Mutating a nanobody against an SH3 domain-containing protein from Actinomycetes

The binder covered a patch of β-strands, an adjoining short helix and nearby loops on a histone acetyltransferase Rv0428c-like SH3 domain-containing protein from Actinomycetes, of which this sequence may be a single domain. Glycine, alanines and an exposed leucine sat there among polar and charged side chains. All structures and changes in binding described here were computed, and none was observed experimentally.

The target sequence was: MYVVRITPADAGARVSIRRRVAGPLPLTDVVGELLSWTDHCLTIRTRDGSIVRVAETDLVAGRRVPPQPVRRSSSEQAAGQTEANPQ

The starting nanobody, a VHH of 118 residues, was: QVQLVESGGGLVRPGGSLRLSCAASGSSFIMDIMGWYRQAPGKQRELVARIFISGRAKYADSVKGRFTISRDNAKNAVYLQMNSLKPEDTAVYYCNAMSFTGRELSYWGQGTQVTVSS

Structure prediction before any mutation:
Amino acid sequence: MYVVRITPADAGARVSIRRRVAGPLPLTDVVGELLSWTDHCLTIRTRDGSIVRVAETDLVAGRRVPPQPVRRSSSEQAAGQTEANPQ
Amino acid sequence: QVQLVESGGGLVRPGGSLRLSCAASGSSFIMDIMGWYRQAPGKQRELVARIFISGRAKYADSVKGRFTISRDNAKNAVYLQMNSLKPEDTAVYYCNAMSFTGRELSYWGQGTQVTVSS
């Protein structure tokens, strides 16, 4: 069920990964741009610009995901589009 | 200790081309991400293009189709081929490199001037 389908060659791609965290049980997901996978560590930049580092030993699953869609809210009827987030 | 040295800037006419080069000296490791930013007078520095160690490249919308970024991992070098230059491309262009091994995560060159004018 949990499969790592990404490699270091995916640097620059958008990924979704699941990793172990310290403490009680939950795995957490990180979605973002894979900036680097070197020295057994993944570095991912999330949508809000935060940097998350994940040790390879904590990586449980991972896959490439499509680029983040640009939001198109109510373009004809709304007050207008006020922001874009070009991850 | 790591230093980025840019070259290839200059003055060109609209429609002309320039090739920027930047090499990371003093590094014992291949940079994870290399790229180019630019800053025009009175404006904030903006991303032009970046290229990952994988060879994947990303571009600002304003330069897509006209600029091409490439890298040579063996030389720790990055290049920007700028074609179909417009006056609005006038800026100081800065090389940037990022590493997640070593003492610093981000390194910057001192900049090279590109001027597009008749």
């Amino acid at each position: 069920m949990y499969v790592v389908r990404i490699t270091p060659a995916d640097a620059g791609a958008r990924v979704s990964i699941r990793r172990r965290v310290a403490g009680p049980l939950p795995l957490t997901d990180v979605v973002g741009e894979l900036l680097s996978w070197t020295d057994h560590c993944l570095t991912i930049r999330t949508r809000d610009g935060s940097i998350v580092r994940v040790a390879e030993t904590d990586l449980v699953a991972g896959r490439r995901v499509p680029p983040q869609p640009v939001r198109r809210s109510s373009s004809e009827q709304a007050a207008g589009q006020t922001e874009a987030n070009p991850q | 200790q790591v230093q980025l040295v840019e070259s290839g800037g200059g003055l060109v006419r609209p429609g002309g081309s320039l090739r920027l080069s930047c090499a990371a000296s003093g590094s014992s490791f291949i940079m994870d991400i290399m790229g180019w930013y630019r800053q025009a007078p009175g404006k904030q520095r903006e991303l032009v293009a970046r290229i990952f160690i994988s060879g994947r490249a990303k571009y600002a919308d304003s330069v897509k189709g006209r600029f091409t970024i490439s890298r040579d991992n063996a030389k720790n070098a990055v290049y920007l081929q700028m074609n179909s230059l417009k006056p609005e491309d006038t800026a100081v262009y800065y090389c940037n490199a990022m590493s997640f091994t070593g003492r610093e995560l981000s390194y910057w060159g001192q900049g090279t001037q590109v001027t597009v004018s008749s």

Numbering runs sequentially along each chain and follows no antibody scheme. In the binder's CDR1, D32 hydrogen-bonded to target S36 and I33 rested on target L35. In CDR2, F52 lay across target A11, G12, E33 and L35, with S54 against target A9 and A11. Binder R50 and K58 formed salt bridges with target E33, and binder R56 with target D10. In CDR3, F100 covered target L35, S36 and T43, while T101 met target D39. In each round a script mutated the incumbent, the best binder so far, and the variant was compared with it.

Round 1, R50N/F100L, ranked far lower. The variant could not be placed reliably on the target. Asparagine lacks the charge with which binder R50 had paired with target E33, and leucine offers less surface than the ring that had covered target L35, S36 and T43. Either loss could have been responsible.

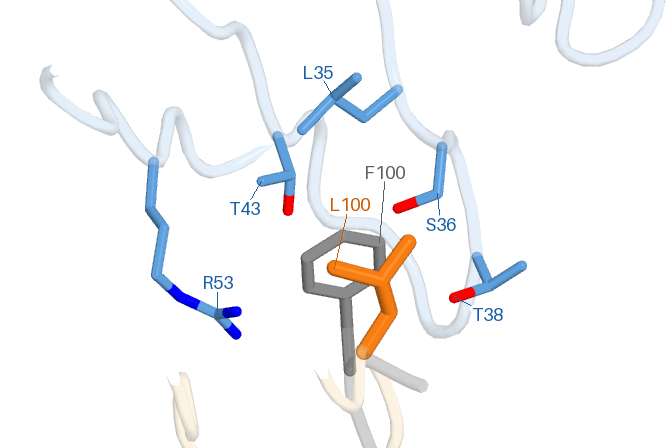
F100L beside target L35, S36, T43 and R53, with the old side chain in gray, the new one in orange and target residues in blue. These views use one predicted model apiece and draw its polar contacts as dashes; the text counts only contacts that most of the models share.

In round 2, F52I/F100L was predicted to be severely damaging. No dependable complex emerged. The phenylalanines, one in CDR2 and one in CDR3, had both contacted target L35, and branched aliphatic side chains probably made poor substitutes for their flat faces, though the two effects could not be separated.

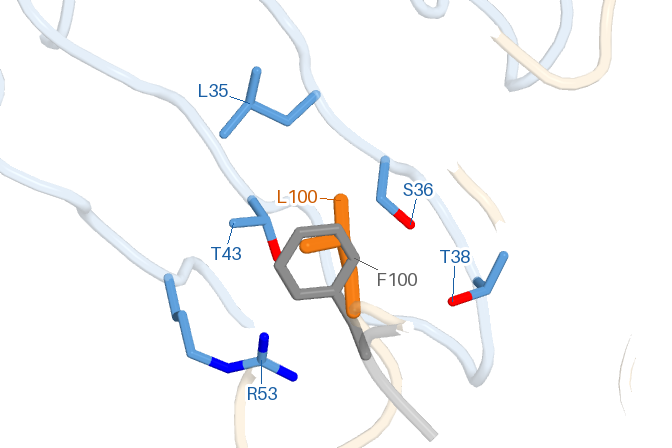
F100L near target L35, S36 and T43, with the variant overlaid on the earlier design's pose.

Round 3 made the single mutation I33Y, and predicted affinity fell. The isoleucine in CDR1 had made a simple hydrophobic contact with target L35. With tyrosine the binding mode became uncertain, perhaps because a long ring with a polar tip did not fit the same space.

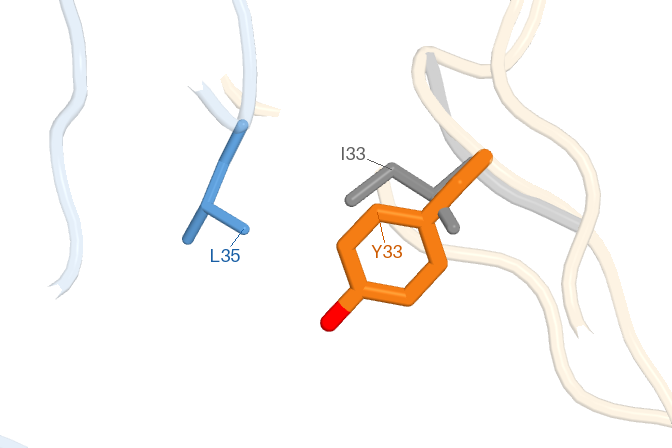
I33Y next to target L35, with the variant superimposed on the earlier pose.

I33F/F52A, in round 4, was expected to reduce affinity greatly. The complex was not modelled with confidence. Alanine removed the binder ring that had spanned target A11, G12, E33 and L35, and a new ring at binder position 33 apparently could not compensate. It may even have added crowding beside target L35.

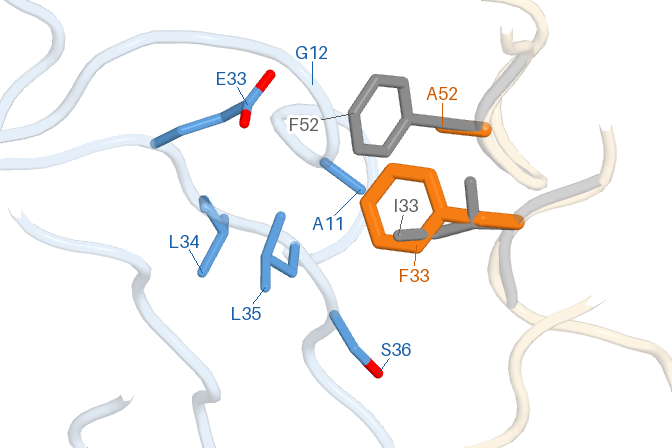
I33F/F52A around target A11, G12, E33 and L35, with the variant set on the earlier pose.

Round 5 tried F29S/T101P, which was predicted to be tolerated, ranking about level with the incumbent. Binder position 29 in CDR1 had no persistent contact with either side chain, and proline at 101 met target D39 much as threonine had. That contact seemed not to need a hydroxyl. The starting design stayed in place.

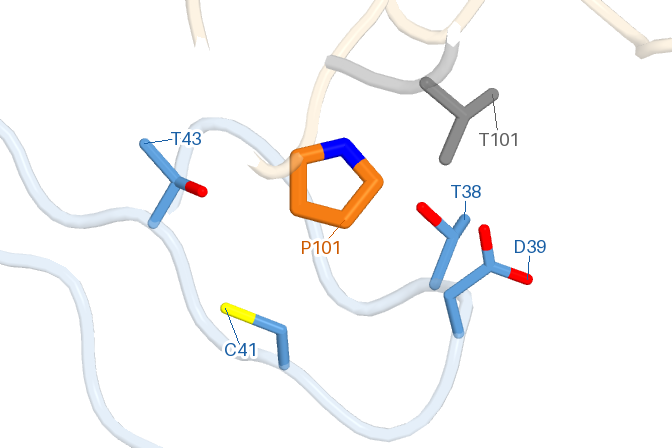
T101P near target T38, D39 and C41, with the old binder overlaid on the new pose.

With D32N/F52I in round 6, predicted affinity fell steeply. The variant's position on the target was unresolved. Asparagine could in principle have kept binder D32's hydrogen bond to target S36, which made the lost ring at binder position 52 the likelier cause, although the lost charge could not be excluded.

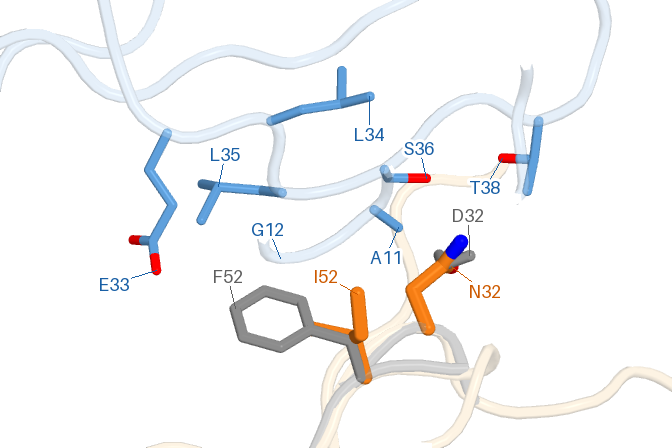
D32N/F52I beside target G12, E33, L35 and S36, with the variant placed on the earlier pose.

Round 7 brought R50Q/F52W, and the variant ranked much lower. It gave no trustworthy complex. Glutamine would have relieved any repulsion between binder R50 and nearby target R45, but it also gave up the salt bridge to target E33. Tryptophan kept an aromatic face, yet may have been too broad for the site over target A11 and G12.

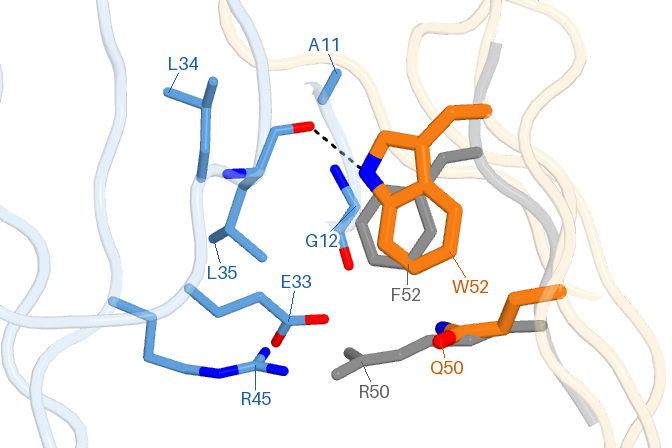
R50Q/F52W among target A11, G12, E33, L35 and R45.

For round 8, I33T/F52Y was predicted to be highly damaging. The docking was uncertain, leaving no new contacts to inspect. Both mutations brought hydroxyls to binder positions that had lain against target L35, and threonine also shortened the side chain. Burying a polar group without a partner is costly, which may have applied to either.

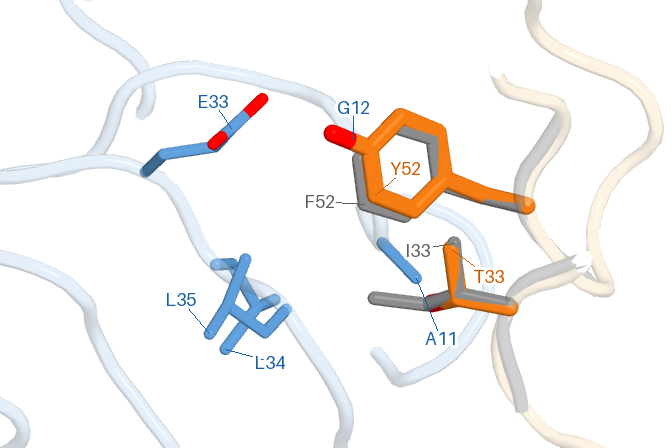
I33T/F52Y near target G12, E33 and L35, with the variant overlaid on the earlier pose.

Round 9 introduced S54H, which was expected to enhance affinity. The serine in CDR2 had touched target A9 and A11 and hydrogen-bonded to the A11 backbone. Histidine gave up that bond and lay against P8 and A9 in the target's short helix, while the binder moved so that its K58 also pressed against target G12. Ring contact with proline and alanine plausibly outweighed the lost bond. This variant became the incumbent.

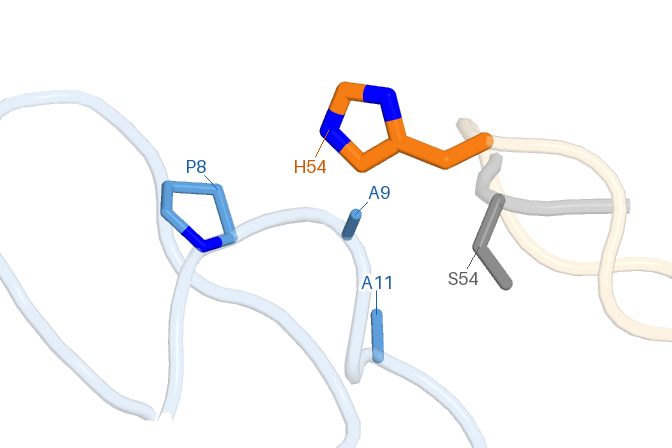
S54H beside target P8, A9 and A11.

In round 10, K58L made predicted affinity fall sharply. This CDR2 lysine had rested against target G12, hydrogen-bonded to its backbone and formed a salt bridge with target E33. Leucine could supply neither polar interaction, and the complex was no longer well defined, suggesting that the charged amino group was important.

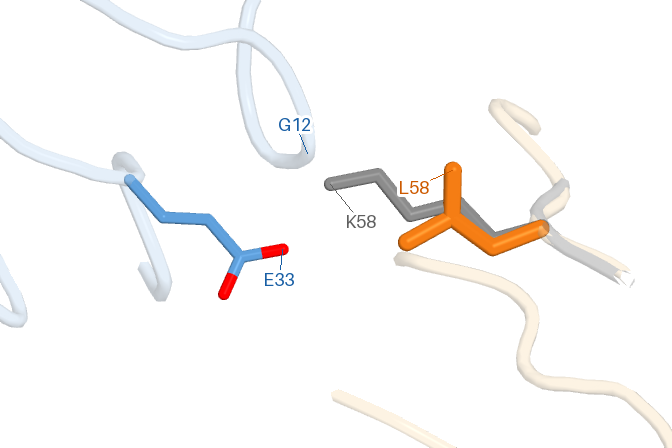
K58L near target G12 and E33, with the variant superimposed on the earlier pose.

H54L, the mutation in round 11, ranked far below the incumbent. No reliable arrangement replaced the histidine's contact with target P8 and A9. Since both serine and histidine had supported a defined complex, this binder position seemed to favor some polarity, and hydrophobic bulk alone was apparently not enough.

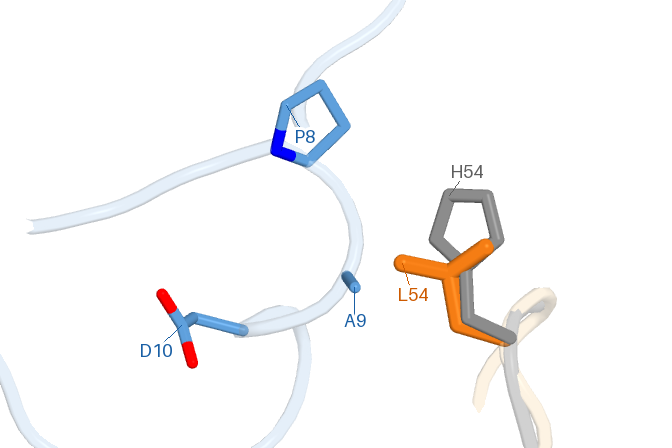
H54L beside target P8, A9 and D10, with the variant set on the earlier pose.

Round 12 combined F29S/H54S and was expected to reduce affinity. The binder moved, and serine at 54 recovered its backbone hydrogen bond to target A11 but left target P8. Binder F52 regained contact with target E33, while binder K58 lost its packing against target G12. With binder position 29 still making no lasting contact, this looked mainly like round 9 in reverse.

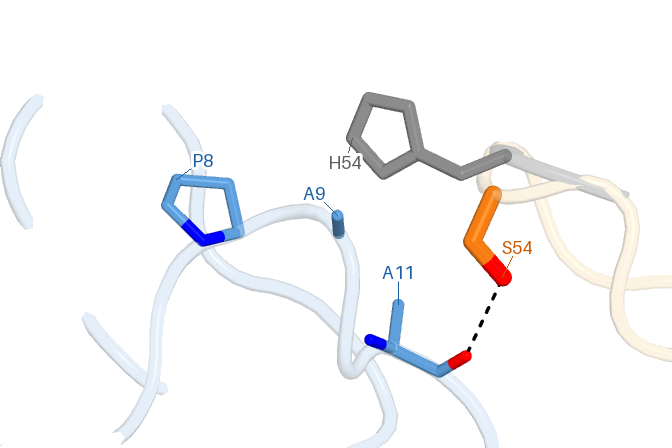
H54S near target P8, A9 and A11, with the old binder overlaid on the new pose.

In round 13, D32L/T101Y was predicted to be very damaging. The variant had no well-defined binding mode. Leucine removed binder D32's hydrogen bond to target S36, and tyrosine put a large ring where threonine had only grazed target T38 and D39. Lost polarity, crowding or both might explain the result.

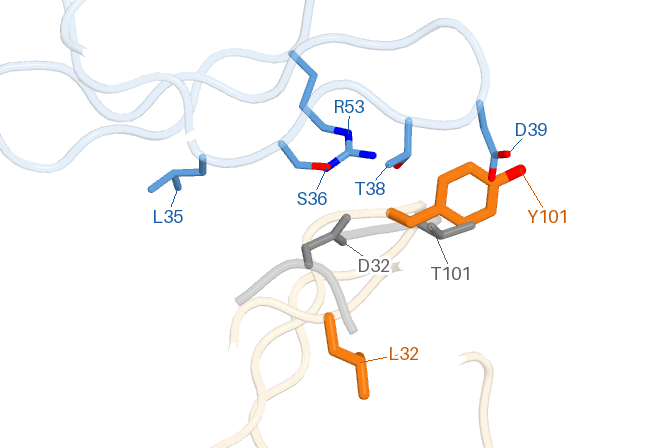
D32L/T101Y around target S36, T38 and D39, with the variant placed on the earlier pose.

Predicted affinity fell heavily with F52T/K58H in round 14. The complex could not be modelled reliably. Threonine was too small to reproduce the ring's coverage of target A11, G12 and L35. Histidine, shorter than lysine and mostly neutral, was unlikely to maintain the salt bridge to target E33.

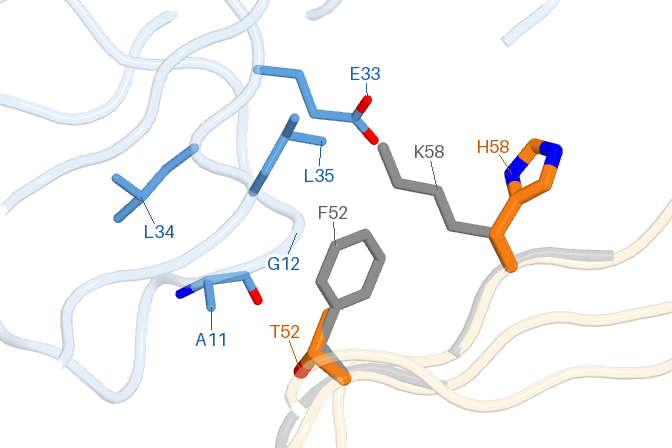
F52T/K58H among target A11, G12, E33 and L35, with the variant overlaid on the earlier pose.

Round 15 paired I53L/T101Q, and predicted affinity rose. The binder settled slightly differently, with its CDR2 leucine brushing target T38 where isoleucine had made no consistent contact. Glutamine at binder position 101 skimmed target T38 and D39, as threonine had. These faint contacts did not explain the gain or show which mutation supplied it. Both were carried forward.

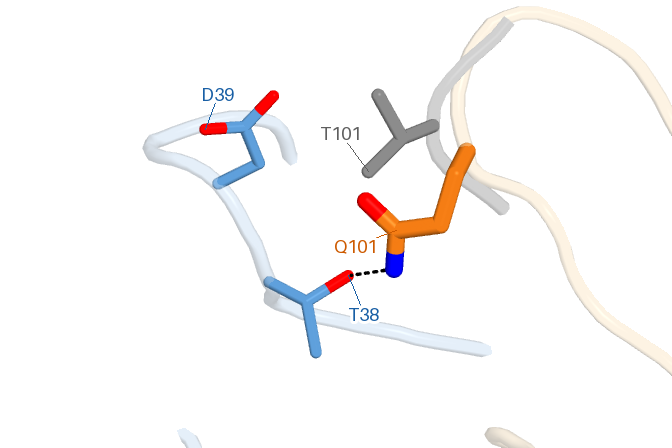
T101Q beside target T38 and D39.

G102F, in round 16, ranked lower. Despite its size, phenylalanine at this CDR3 position made only the glancing contact with target R53 that glycine had made. The binder was displaced, however, and its R50 lost the salt bridge to target E33, so the cost may have been paid elsewhere in the interface.

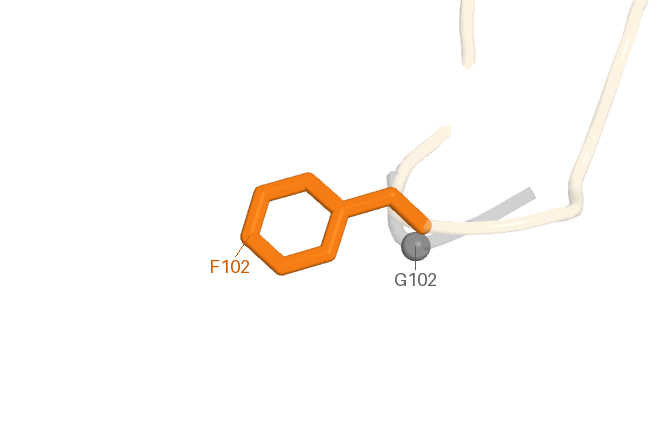
G102F, with the old binder overlaid on the new pose and no target residue near enough to be drawn.

Round 17 tested G102P/L105Y, which was predicted to be advantageous. In CDR3, proline still only grazed target R53, and position 105 made no stable contact before or after. The binder's placement changed, and its Q101 now rested against target C41. Proline may have stiffened the loop in a useful shape, but the tyrosine could also have contributed. The pair joined the incumbent.

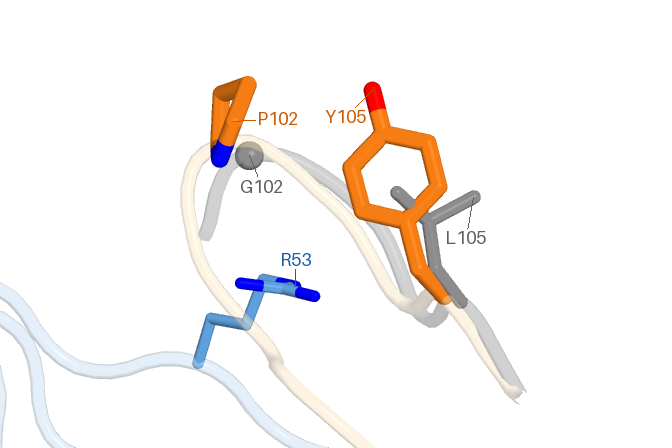
G102P/L105Y with target R53.

In round 18, F52Y/E104F left predicted affinity essentially unchanged, and the incumbent was kept. In an altered pose, the tyrosine retained the contacts with target A11, G12 and L35, and also touched and hydrogen-bonded to target E33. Binder position 104 in CDR3 traded light contact with target I51 and R53 for packing against target E83 and A84, in a tail that is probably flexible. Tyrosine could evidently fit at binder position 52, which cast suspicion on I33T in round 8, although the background had changed since.

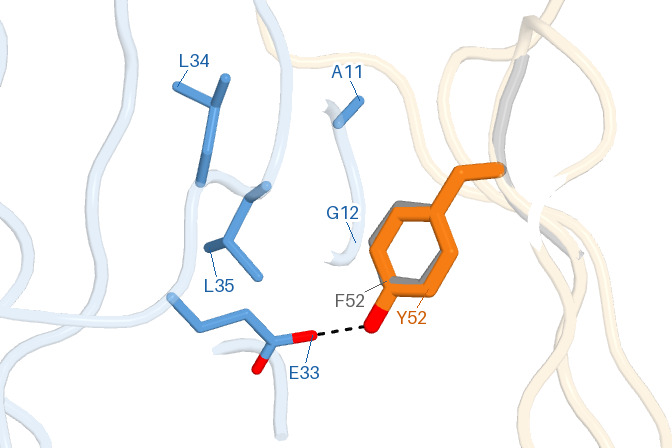
F52Y among target A11, G12, E33 and L35, with the old binder superimposed on the new pose.

Round 19, D32E/L53I, was expected to reduce affinity. Binder D32 had by then simply rested against target S36, whereas the longer glutamate hydrogen-bonded to target S36 and T38 and lay against T38. The binder moved, and its position 53 lost the slight touch on target T38. The new hydrogen bonds did not yield a net gain, and the contacts left the cause unclear.

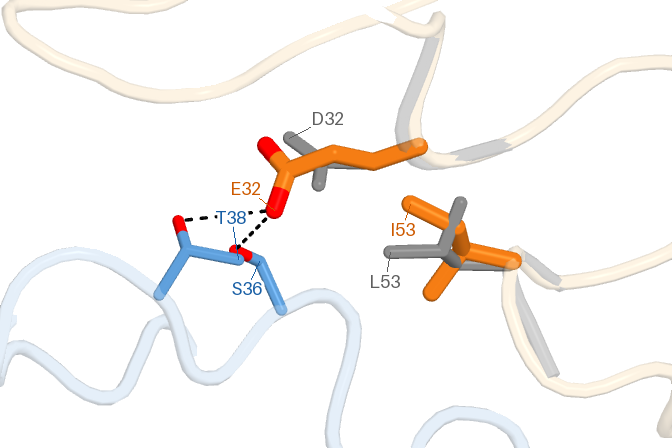
D32E/L53I near target S36 and T38, with the old binder overlaid on the new pose.

The best design was the incumbent from round 17, carrying I53L/S54H/T101Q/G102P/L105Y. It ranked far higher than the start, and its interface was predicted with confidence. In that model binder H54 leaned on target A9, the backbone of binder F100 hydrogen-bonded to target R53, and binder R56 hydrogen-bonded to the target A11 backbone.

Its sequence was: QVQLVESGGGLVRPGGSLRLSCAASGSSFIMDIMGWYRQAPGKQRELVARIFLHGRAKYADSVKGRFTISRDNAKNAVYLQMNSLKPEDTAVYYCNAMSFQPREYSYWGQGTQVTVSS

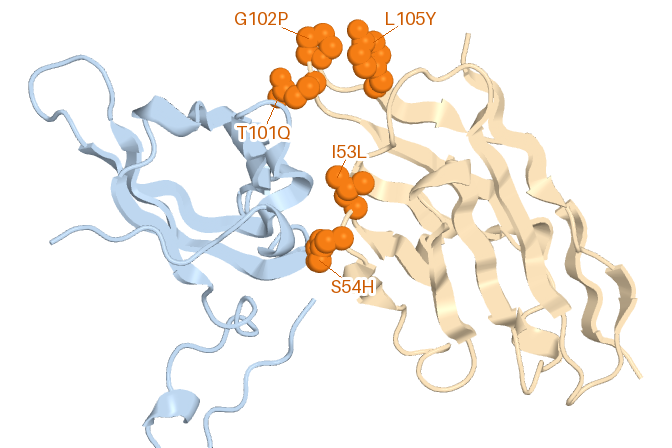
The final complex, with the target in pale blue, the binder in pale orange and side chains that differ from the start as orange spheres.

The predictions favored a hydrophobic center around target L35: isoleucine at binder position 33, phenylalanine or possibly tyrosine at 52, and phenylalanine at 100. They also favored long, positive side chains facing the target's acids, with binder K58 and R50 at target E33. Support for K58 was direct, whereas R50 and F100 were changed only alongside other residues, and binder R56, paired with target D10, was never varied.

Around that center, the predictions preferred histidine at binder position 54 against the target's helix and kept aspartate at 32 beside target S36. Binder L53 with Q101, and P102 with Y105, were favored as pairs, with the glutamine reaching target D39 and C41. The changes to avoid, on these predictions, were tyrosine at binder position 33, leucine at 54 or 58, phenylalanine at 102 and, less certainly because none was tested alone, non-aromatic residues at 52.